# Tuning a nanobody against an Alteromonadales phosphatase

The target is a phosphatase from Alteromonadales, possibly just one domain of it: MVKYLLHLFALTGLYLASVNLVTADETESYSRLSGLENFQVNNESMMSSGQPNQQQFEALQAIGVTKVIDLIPSDRSEESALMAKLGLTYHNIPVVWENPRVEDFEHYVTLMQLSDGNDGITLTHCKLNWRGAAFTYLYRVTQLNESEAIAKKDLLAIWQPDEIWQKFIDDVKAKY

The binder starts as this nanobody: EVQLVESGGGLVQAGGSLRLSCVASGINVELRLLAWYRQPPGNERDWVATIVAPYTREADSVKGRFTVSRDNAKNTLYLQMNSLEPEDTATYYCWDRANKIWGQGTLVTVSS

This is the structural model for those sequences.
Amino acid sequence: MVKYLLHLFALTGLYLASVNLVTADETESYSRLSGLENFQVNNESMMSSGQPNQQQFEALQAIGVTKVIDLIPSDRSEESALMAKLGLTYHNIPVVWENPRVEDFEHYVTLMQLSDGNDGITLTHCKLNWRGAAFTYLYRVTQLNESEAIAKKDLLAIWQPDEIWQKFIDDVKAKY
Amino acid sequence: EVQLVESGGGLVQAGGSLRLSCVASGINVELRLLAWYRQPPGNERDWVATIVAPYTREADSVKGRFTVSRDNAKNTLYLQMNSLEPEDTATYYCWDRANKIWGQGTLVTVSS
């Protein structure tokens, strides 16, 4: 009886300690992801968001993100270095807010369709997911033949494109 | 080791409802990206729905009819299927993307 009781206490103690540690880590990771600006799960292989911090990139990696397409212009060397450290595939398309170009979307299509030997999830991000919402919407409609109504609902949940961005959207759709 | 076990499949008439369950072990469903896929007879597996709490996403073909959810206390993922059609006939699989682990599947047959 005492032998089994001591063995049970040891196993219970190890079990409780292991469960608590794992639960605490996973809960923190979940909380960091839920604070991600304008985060969307677009479909089975696409996600979009505002700019993640390092903890949020780690949480995204843990749920299956393997490729990051960053639409922010300017110097992205800090994010590029972080992606290399984490082992995430990283590309930057500097999409100028006041002048989005059809060529930026053509580049996006190329990167989205690039065979890298990996069936992971691609995250598209910018600062607030305004550029990202437009690019993921366009990709889903023009390249994946997803329903216009459903893809547009995701875009409009983030923002209503202004005159410049609506013209960009129209120009992309005219090409495809 | 990660293990996913689906249940709740069966025969149902068109317009009917079923709730599928996926009991997980070796992972915490609250903190993982989990998905439902289905394989119609003689076809490839098709994506049905994803949950990465608190976010969910359903495929266009089932949107408005199917709802993915979870019960963290039971470490279980659910698929509520309403307004079933014969085209929904398939083996339904639970998928843990990070570990690339499938369940064994549960068969749903929708009769006309």
């Amino acid at each position: 009886m005492v032998k089994y009781l001591l063995h049970l206490f040891a196993l219970t103690g190890l079990y409780l300690a292991s469960v608590n540690l794992v639960t605490a880590d996973e809960t923190e990771s979940y909380s960091r992801l839920s604070g991600l600006e304008n985060f969307q799960v677009n479909n089975e292989s696409m996600m979009s968001s505002g700019q993640p911090n390092q903890q949020q990139f780690e949480a995204l990696q843990a749920i299956g993100v393997t490729k990051v397409i960053d639409l922010i212009p300017s110097d992205r060397s800090e994010e590029s270095a972080l992606m290399a450290k984490l082992g995430l595939t990283y590309h930057n398309i500097p999409v100028v807010w006041e002048n989005p170009r059809v060529e930026d979307f053509e580049h996006y299509v190329t990167l989205m369709q690039l065979s890298d030997g990996n069936d992971g999830i691609t995250l598209t991000h910018c600062k607030l997911n305004w550029r990202g919402a437009a690019f993921t919407y366009l990709y889903r409609v023009t390249q994946l033949n997803e329903s216009e109504a459903i893809a547009k609902k995701d875009l409009l949940a983030i923002w209503q494109p202004d005159e410049i961005w609506q013209k960009f959207i129209d120009d992309v759709k005219a090409k495809y | 080791e990660v293990q996913l076990v689906e249940s709740g499949g069966g025969l149902v008439q068109a317009g009917g409802s079923l709730r599928l369950s996926c009991v997980a072990s070796g992972i915490n469903v609250e903190l993982r990206l989990l998905a439902w896929y289905r394989q119609p007879p003689g076809n490839e597996r098709d994506w049905v729905a994803t949950i990465v709490a608190p976010y969910t996403r359903e495929a266009d073909s089932v949107k408005g009819r199917f709802t993915v959810s979870r019960d963290n206390a039971k470490n279980t993922l659910y698929l509520q299927m309403n307004s079933l059609e014969p085209e929904d006939t398939a083996t339904y699989y639970c998928w843990d993307r990070a570990n690339k682990i499938w369940g064994q599947g549960t068969l749903v047959t929708v009769s006309s």

At the site, the nanobody meets the target's helical Tyr30 and Ile63, strand residues Val41 and Ile121, and loop residues Phe39, Glu44 and Asp119. Numbering is sequential along each chain, not an antibody scheme.

All structures and outcomes here come from a prediction model, and none is measured. Each round modifies the parent, meaning the best design so far.

1. What does histidine do in place of the binder's Arg57? This CDR2 arginine rests on the target's Val41 and forms a salt bridge with Asp154, but also lies near the like-charged Arg140. The substitution is computed to be unfavorable, and the parent stays. The model cannot place the variant reliably; perhaps the ring gives up the salt bridge without fitting well beside Val41.

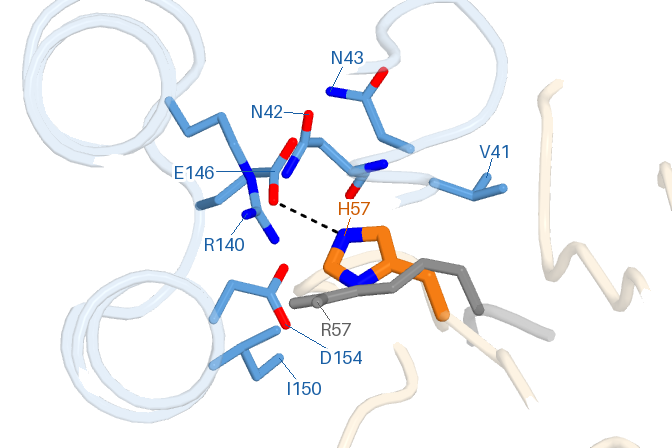
Histidine (orange) in place of Arg57 (gray), with the target's Val41, Arg140 and Asp154 (blue). Here and below, any dashes link polar atoms that lie close in one sampled model; the text follows the consensus of the predictions, so the two can differ.

2. What about glycine in place of Asn28? This CDR1 asparagine makes no consistent contact with the target. The result is a predicted loss, with an uncertain pose, and glycine is dropped. Contacts offer no explanation, though glycine may loosen the loop.

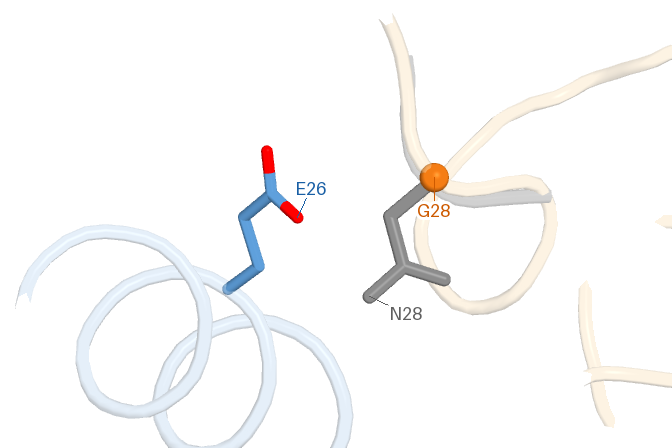
Glycine in place of Asn28, overlaid on the parent's pose near the target's Glu26.

3. How does alanine fare in place of Arg57? Again the arginine's contacts with the target's Val41 and Asp154 are at stake. This substitution is predicted to be advantageous and carries forward. Ala57 still touches Val41, while the binder's Tyr37 gains a hydrogen bond to the target's Glu44, and its Asp60 settles against Glu146. Histidine also removes the full charge near Arg140, so alanine's small size probably matters.

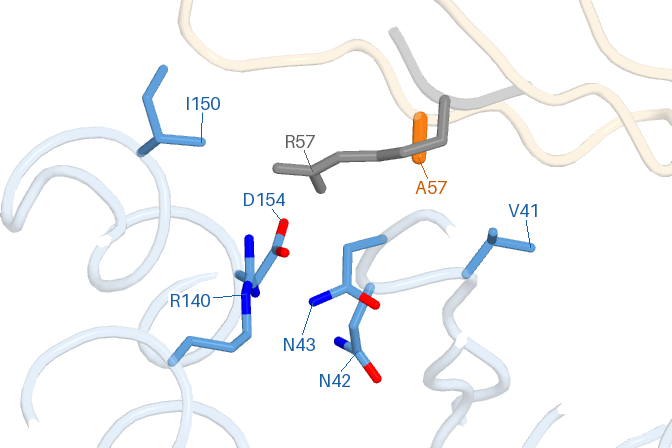
Alanine in place of Arg57, with the target's Val41, Arg140 and Asp154.

4. What happens with lysine in place of Ala57 and tyrosine in place of Arg97? Ala57 contacts the target's Val41; Arg97, in CDR3, lies against Ile121 and hydrogen-bonds to the backbone of Glu44, Asp119 and Gly120. The pair brings a large predicted loss and is discarded. No dependable pose emerges. Lysine restores bulk and charge, and tyrosine cannot reproduce arginine's hydrogen bonding, so either could be responsible.

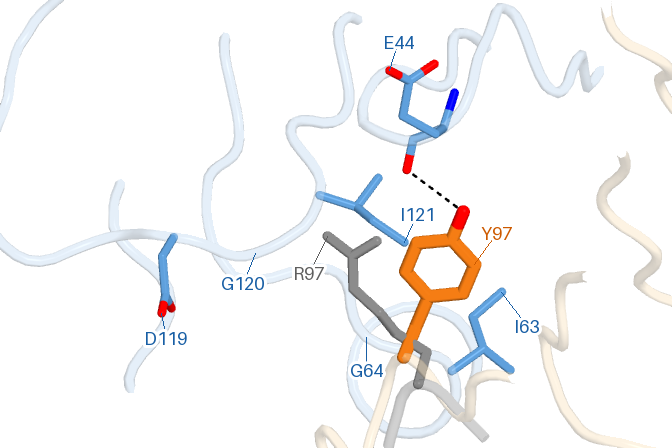
Tyrosine in place of Arg97, with the target's Glu44, Asp119, Gly120 and Ile121.

5. How about aspartate in place of Leu31 and proline in place of Ala57? Leu31, in CDR1, leans on the target's Thr27 and Tyr30, and Ala57 on Val41. By the model, this variant is much less likely to bind, so the parent stands. Its placement is unresolved. Aspartate may suit the aromatic Tyr30 poorly, or proline may distort CDR2.

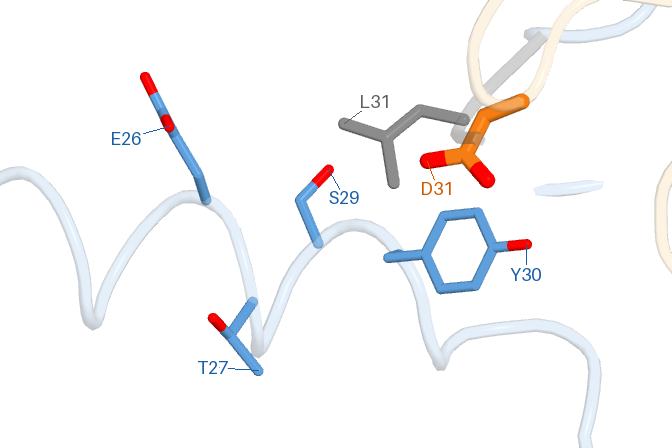
Aspartate in place of Leu31, with the target's Glu26, Thr27 and Tyr30.

6. What follows from phenylalanine in place of Val52 and tyrosine in place of Pro54? In CDR2, Val52 nestles against the target's Phe39 and Ile63, while Pro54 only grazes Tyr30. The variant is a far poorer predicted binder and is set aside. Without a reliable pose, crowding by one or both rings is only a guess.

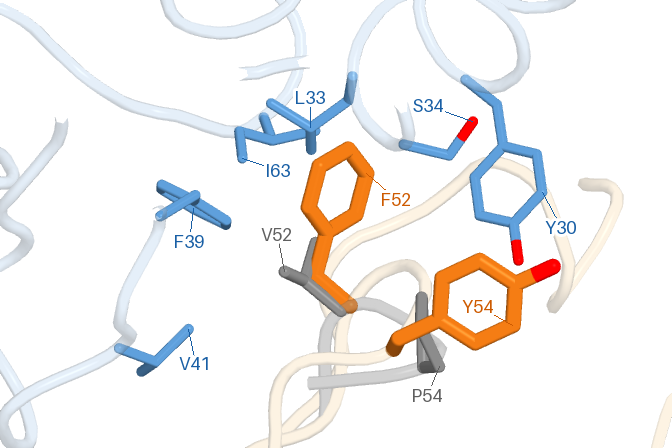
Phenylalanine and tyrosine in place of Val52 and Pro54, overlaid on the parent's pose by the target's Tyr30, Phe39 and Ile63.

7. What does glutamine do in place of Ala98? This CDR3 alanine just brushes the target's Ala62. The substitution is predicted to be tolerated, with essentially no change, and the parent is retained. Gln98 touches Ala62 and Ile63 and hydrogen-bonds to the Ala62 backbone. Ordering a flexible side chain may cost what those contacts earn.

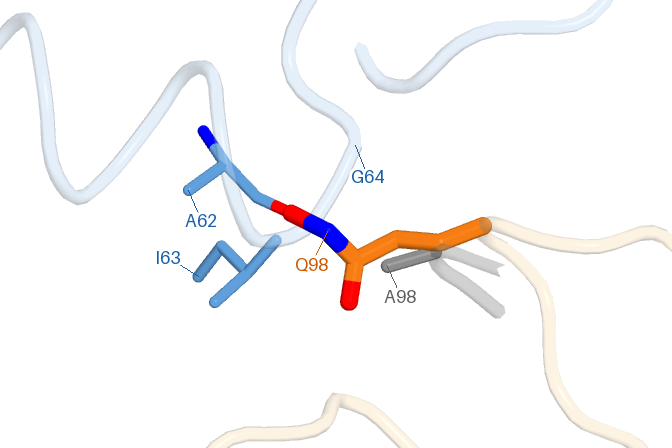
Glutamine in place of Ala98, with the target's Ala62, Ile63 and Gly64.

8. What about leucine in place of Tyr55 and valine in place of Ala57? These CDR2 residues meet the target's Phe39 and Val41, respectively. Together the substitutions are computed to be strongly unfavorable, and neither is kept. The model finds no convincing arrangement. Phe39 may prefer an aromatic partner, or branched valine may be too wide.

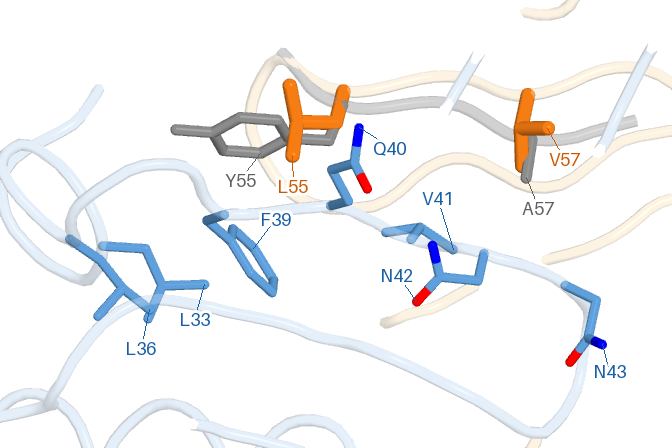
Leucine and valine in place of Tyr55 and Ala57, with the target's Phe39 and Val41.

9. How do glutamate in place of Leu31 and isoleucine in place of Leu33 fare? Leu31 contacts the target's Thr27 and Tyr30, and Leu33 contacts Ile63. A large predicted loss leaves the parent in place. The pose is uncertain. As in round 5, an acid near the target's Glu26 is suspect, but isoleucine's different branching could also hurt.

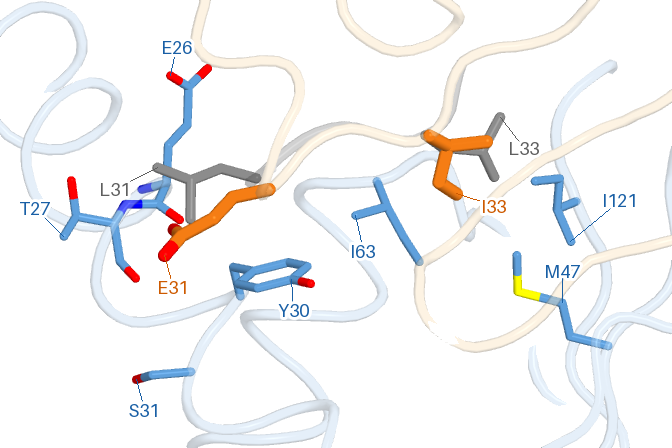
Glutamate and isoleucine in place of Leu31 and Leu33, overlaid on the parent's pose by the target's Glu26, Tyr30 and Ile63.

10. What comes of serine in place of Thr50 and alanine in place of Val52? In CDR2, Thr50 sits against the target's Val41, and Val52 against Phe39 and Ile63. The pair is predicted to be very damaging and is not kept. The variant has no settled pose. Both substitutions remove methyl groups, plausibly leaving gaps over a hydrophobic surface.

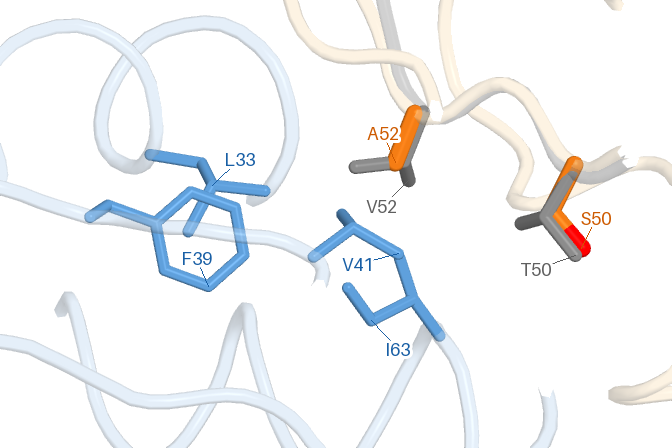
Serine and alanine in place of Thr50 and Val52, overlaid on the parent's pose by the target's Phe39, Val41 and Ile63.

11. What happens with threonine in place of Leu33 and arginine in place of Pro54? Leu33 rests on the target's Ile63, and Pro54 scarcely reaches Tyr30. The model rates this variant far less likely to bind, and the parent remains. Its position is ill defined. Shorter, more polar threonine may cover Ile63 poorly, although arginine could share the blame.

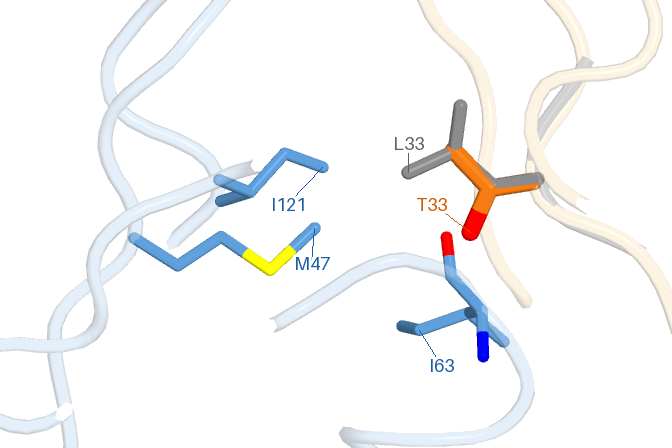
Threonine in place of Leu33, overlaid on the parent's pose by the target's Met47, Ile63 and Ile121.

12. What does phenylalanine do in place of Thr50? The threonine's partner is the target's Val41. This single substitution is a large predicted loss and is dropped. No credible pose results, probably because the ring needs more room than this spot offers.

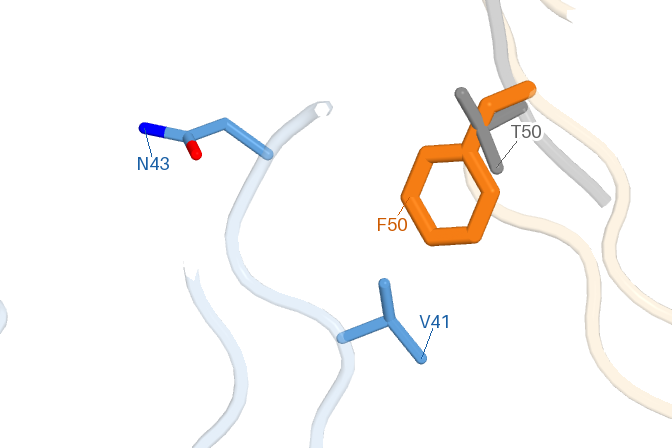
Phenylalanine in place of Thr50, with the target's Val41 and Asn43.

13. How about aspartate in place of Tyr55 and glycine in place of Lys100? Tyr55 lies on the target's Phe39, and Lys100, in CDR3, forms a salt bridge with Asp119. The combination is computed to be unfavorable, so the parent holds. The pose is doubtful. Losing the ring, the salt bridge or both might account for it.

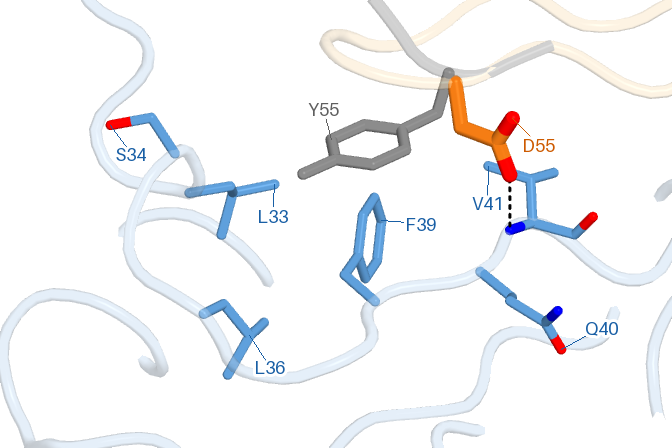
Aspartate in place of Tyr55, with the target's Leu33, Ser34 and Phe39.

14. What about histidine in place of Arg32? This CDR1 arginine lies against the target's Glu26 and forms a salt bridge with it. The variant is a better predicted binder and becomes the parent. Yet His32 makes no lasting target contact, the binder's Arg97 loses its hydrogen bond to the Glu44 backbone, and Lys100 loses its bridge to Asp119. The contacts do not explain this gain.

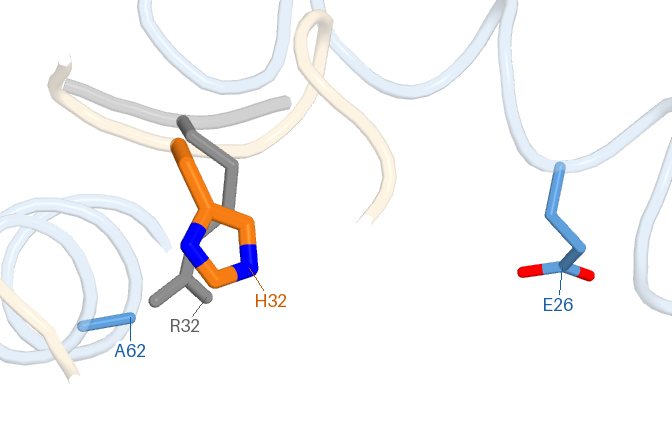
Histidine in place of Arg32, with the target's Glu26 and Ala62.

15. How do glutamate in place of Pro54 and phenylalanine in place of Tyr55 fare? Pro54 now has no regular target contact, and Tyr55 touches the target's Phe39. The pair gives a large predicted gain, and both carry forward. Each new residue contacts the target's Ser34, and Phe55 keeps Phe39. Glutamate may supply a polar partner for the serine while phenylalanine preserves ring packing, but their contributions cannot be separated.

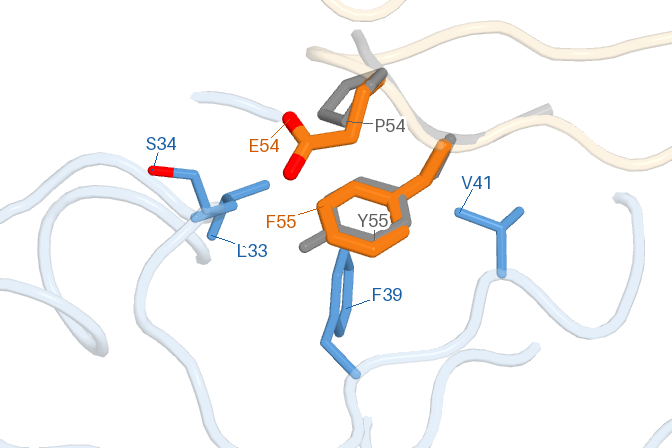
Glutamate and phenylalanine in place of Pro54 and Tyr55, with the target's Ser34 and Phe39.

16. What happens with phenylalanine in place of Leu31 and glutamine in place of Ala98? In this parent, Leu31 only skims the target's Ile63, and Ala98 skims Ala62. The pair is computed to be favorable and is kept. Phe31 spreads across Glu26, Thr27 and Tyr30, while Gln98 meets Ile63. Glutamine alone was neutral in round 7, which points toward the ring's broad helix contact, though that test used a different parent.

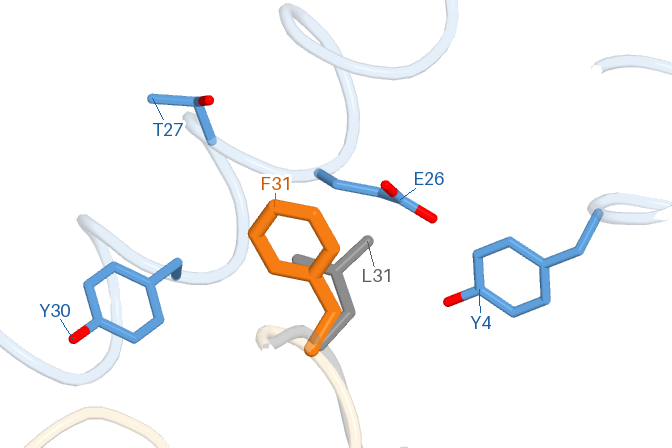
Phenylalanine in place of Leu31, designs superimposed, with the target's Glu26, Thr27 and Tyr30.

The best design carries Phe31, His32, Glu54, Phe55, Ala57 and Gln98. It has a confidently modelled interface and is a far better predicted binder than the start: EVQLVESGGGLVQAGGSLRLSCVASGINVEFHLLAWYRQPPGNERDWVATIVAEFTAEADSVKGRFTVSRDNAKNTLYLQMNSLEPEDTATYYCWDRQNKIWGQGTLVTVSS

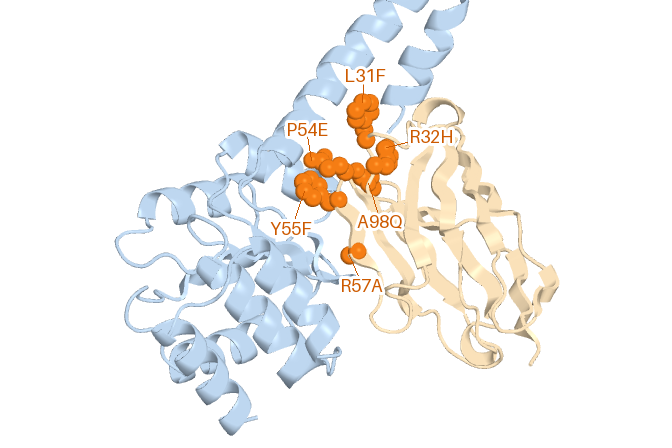
The final complex, target pale blue and binder pale orange, with substituted side chains as orange spheres.

For this target, the predictions favor close-fitting, largely nonpolar coverage. Aromatic rings at binder positions 31 and 55 suit the target's Tyr30 and Phe39. Leu33 and Val52 cover the target's Ile63, while Val41 is best met by compact side chains, Thr50 and Ala57. Histidine is preferred to arginine at binder position 32, for unclear reasons.

Polar contacts complete the final model: the binder's Tyr37, Glu54 and Asp60 hydrogen-bond to the target's Glu44, Ser34 and Ser147, respectively. The binder's Trp47 also lies against Asn43 and Glu44, and its Arg97 against Ile121.

The predictions argue against bulk at binder positions 50 and 57 and glycine at 28. More tentatively, since these substitutions came in pairs, they discourage acids at 31, losing the ring at 55, resizing Val52, and replacing Leu33 or Arg97.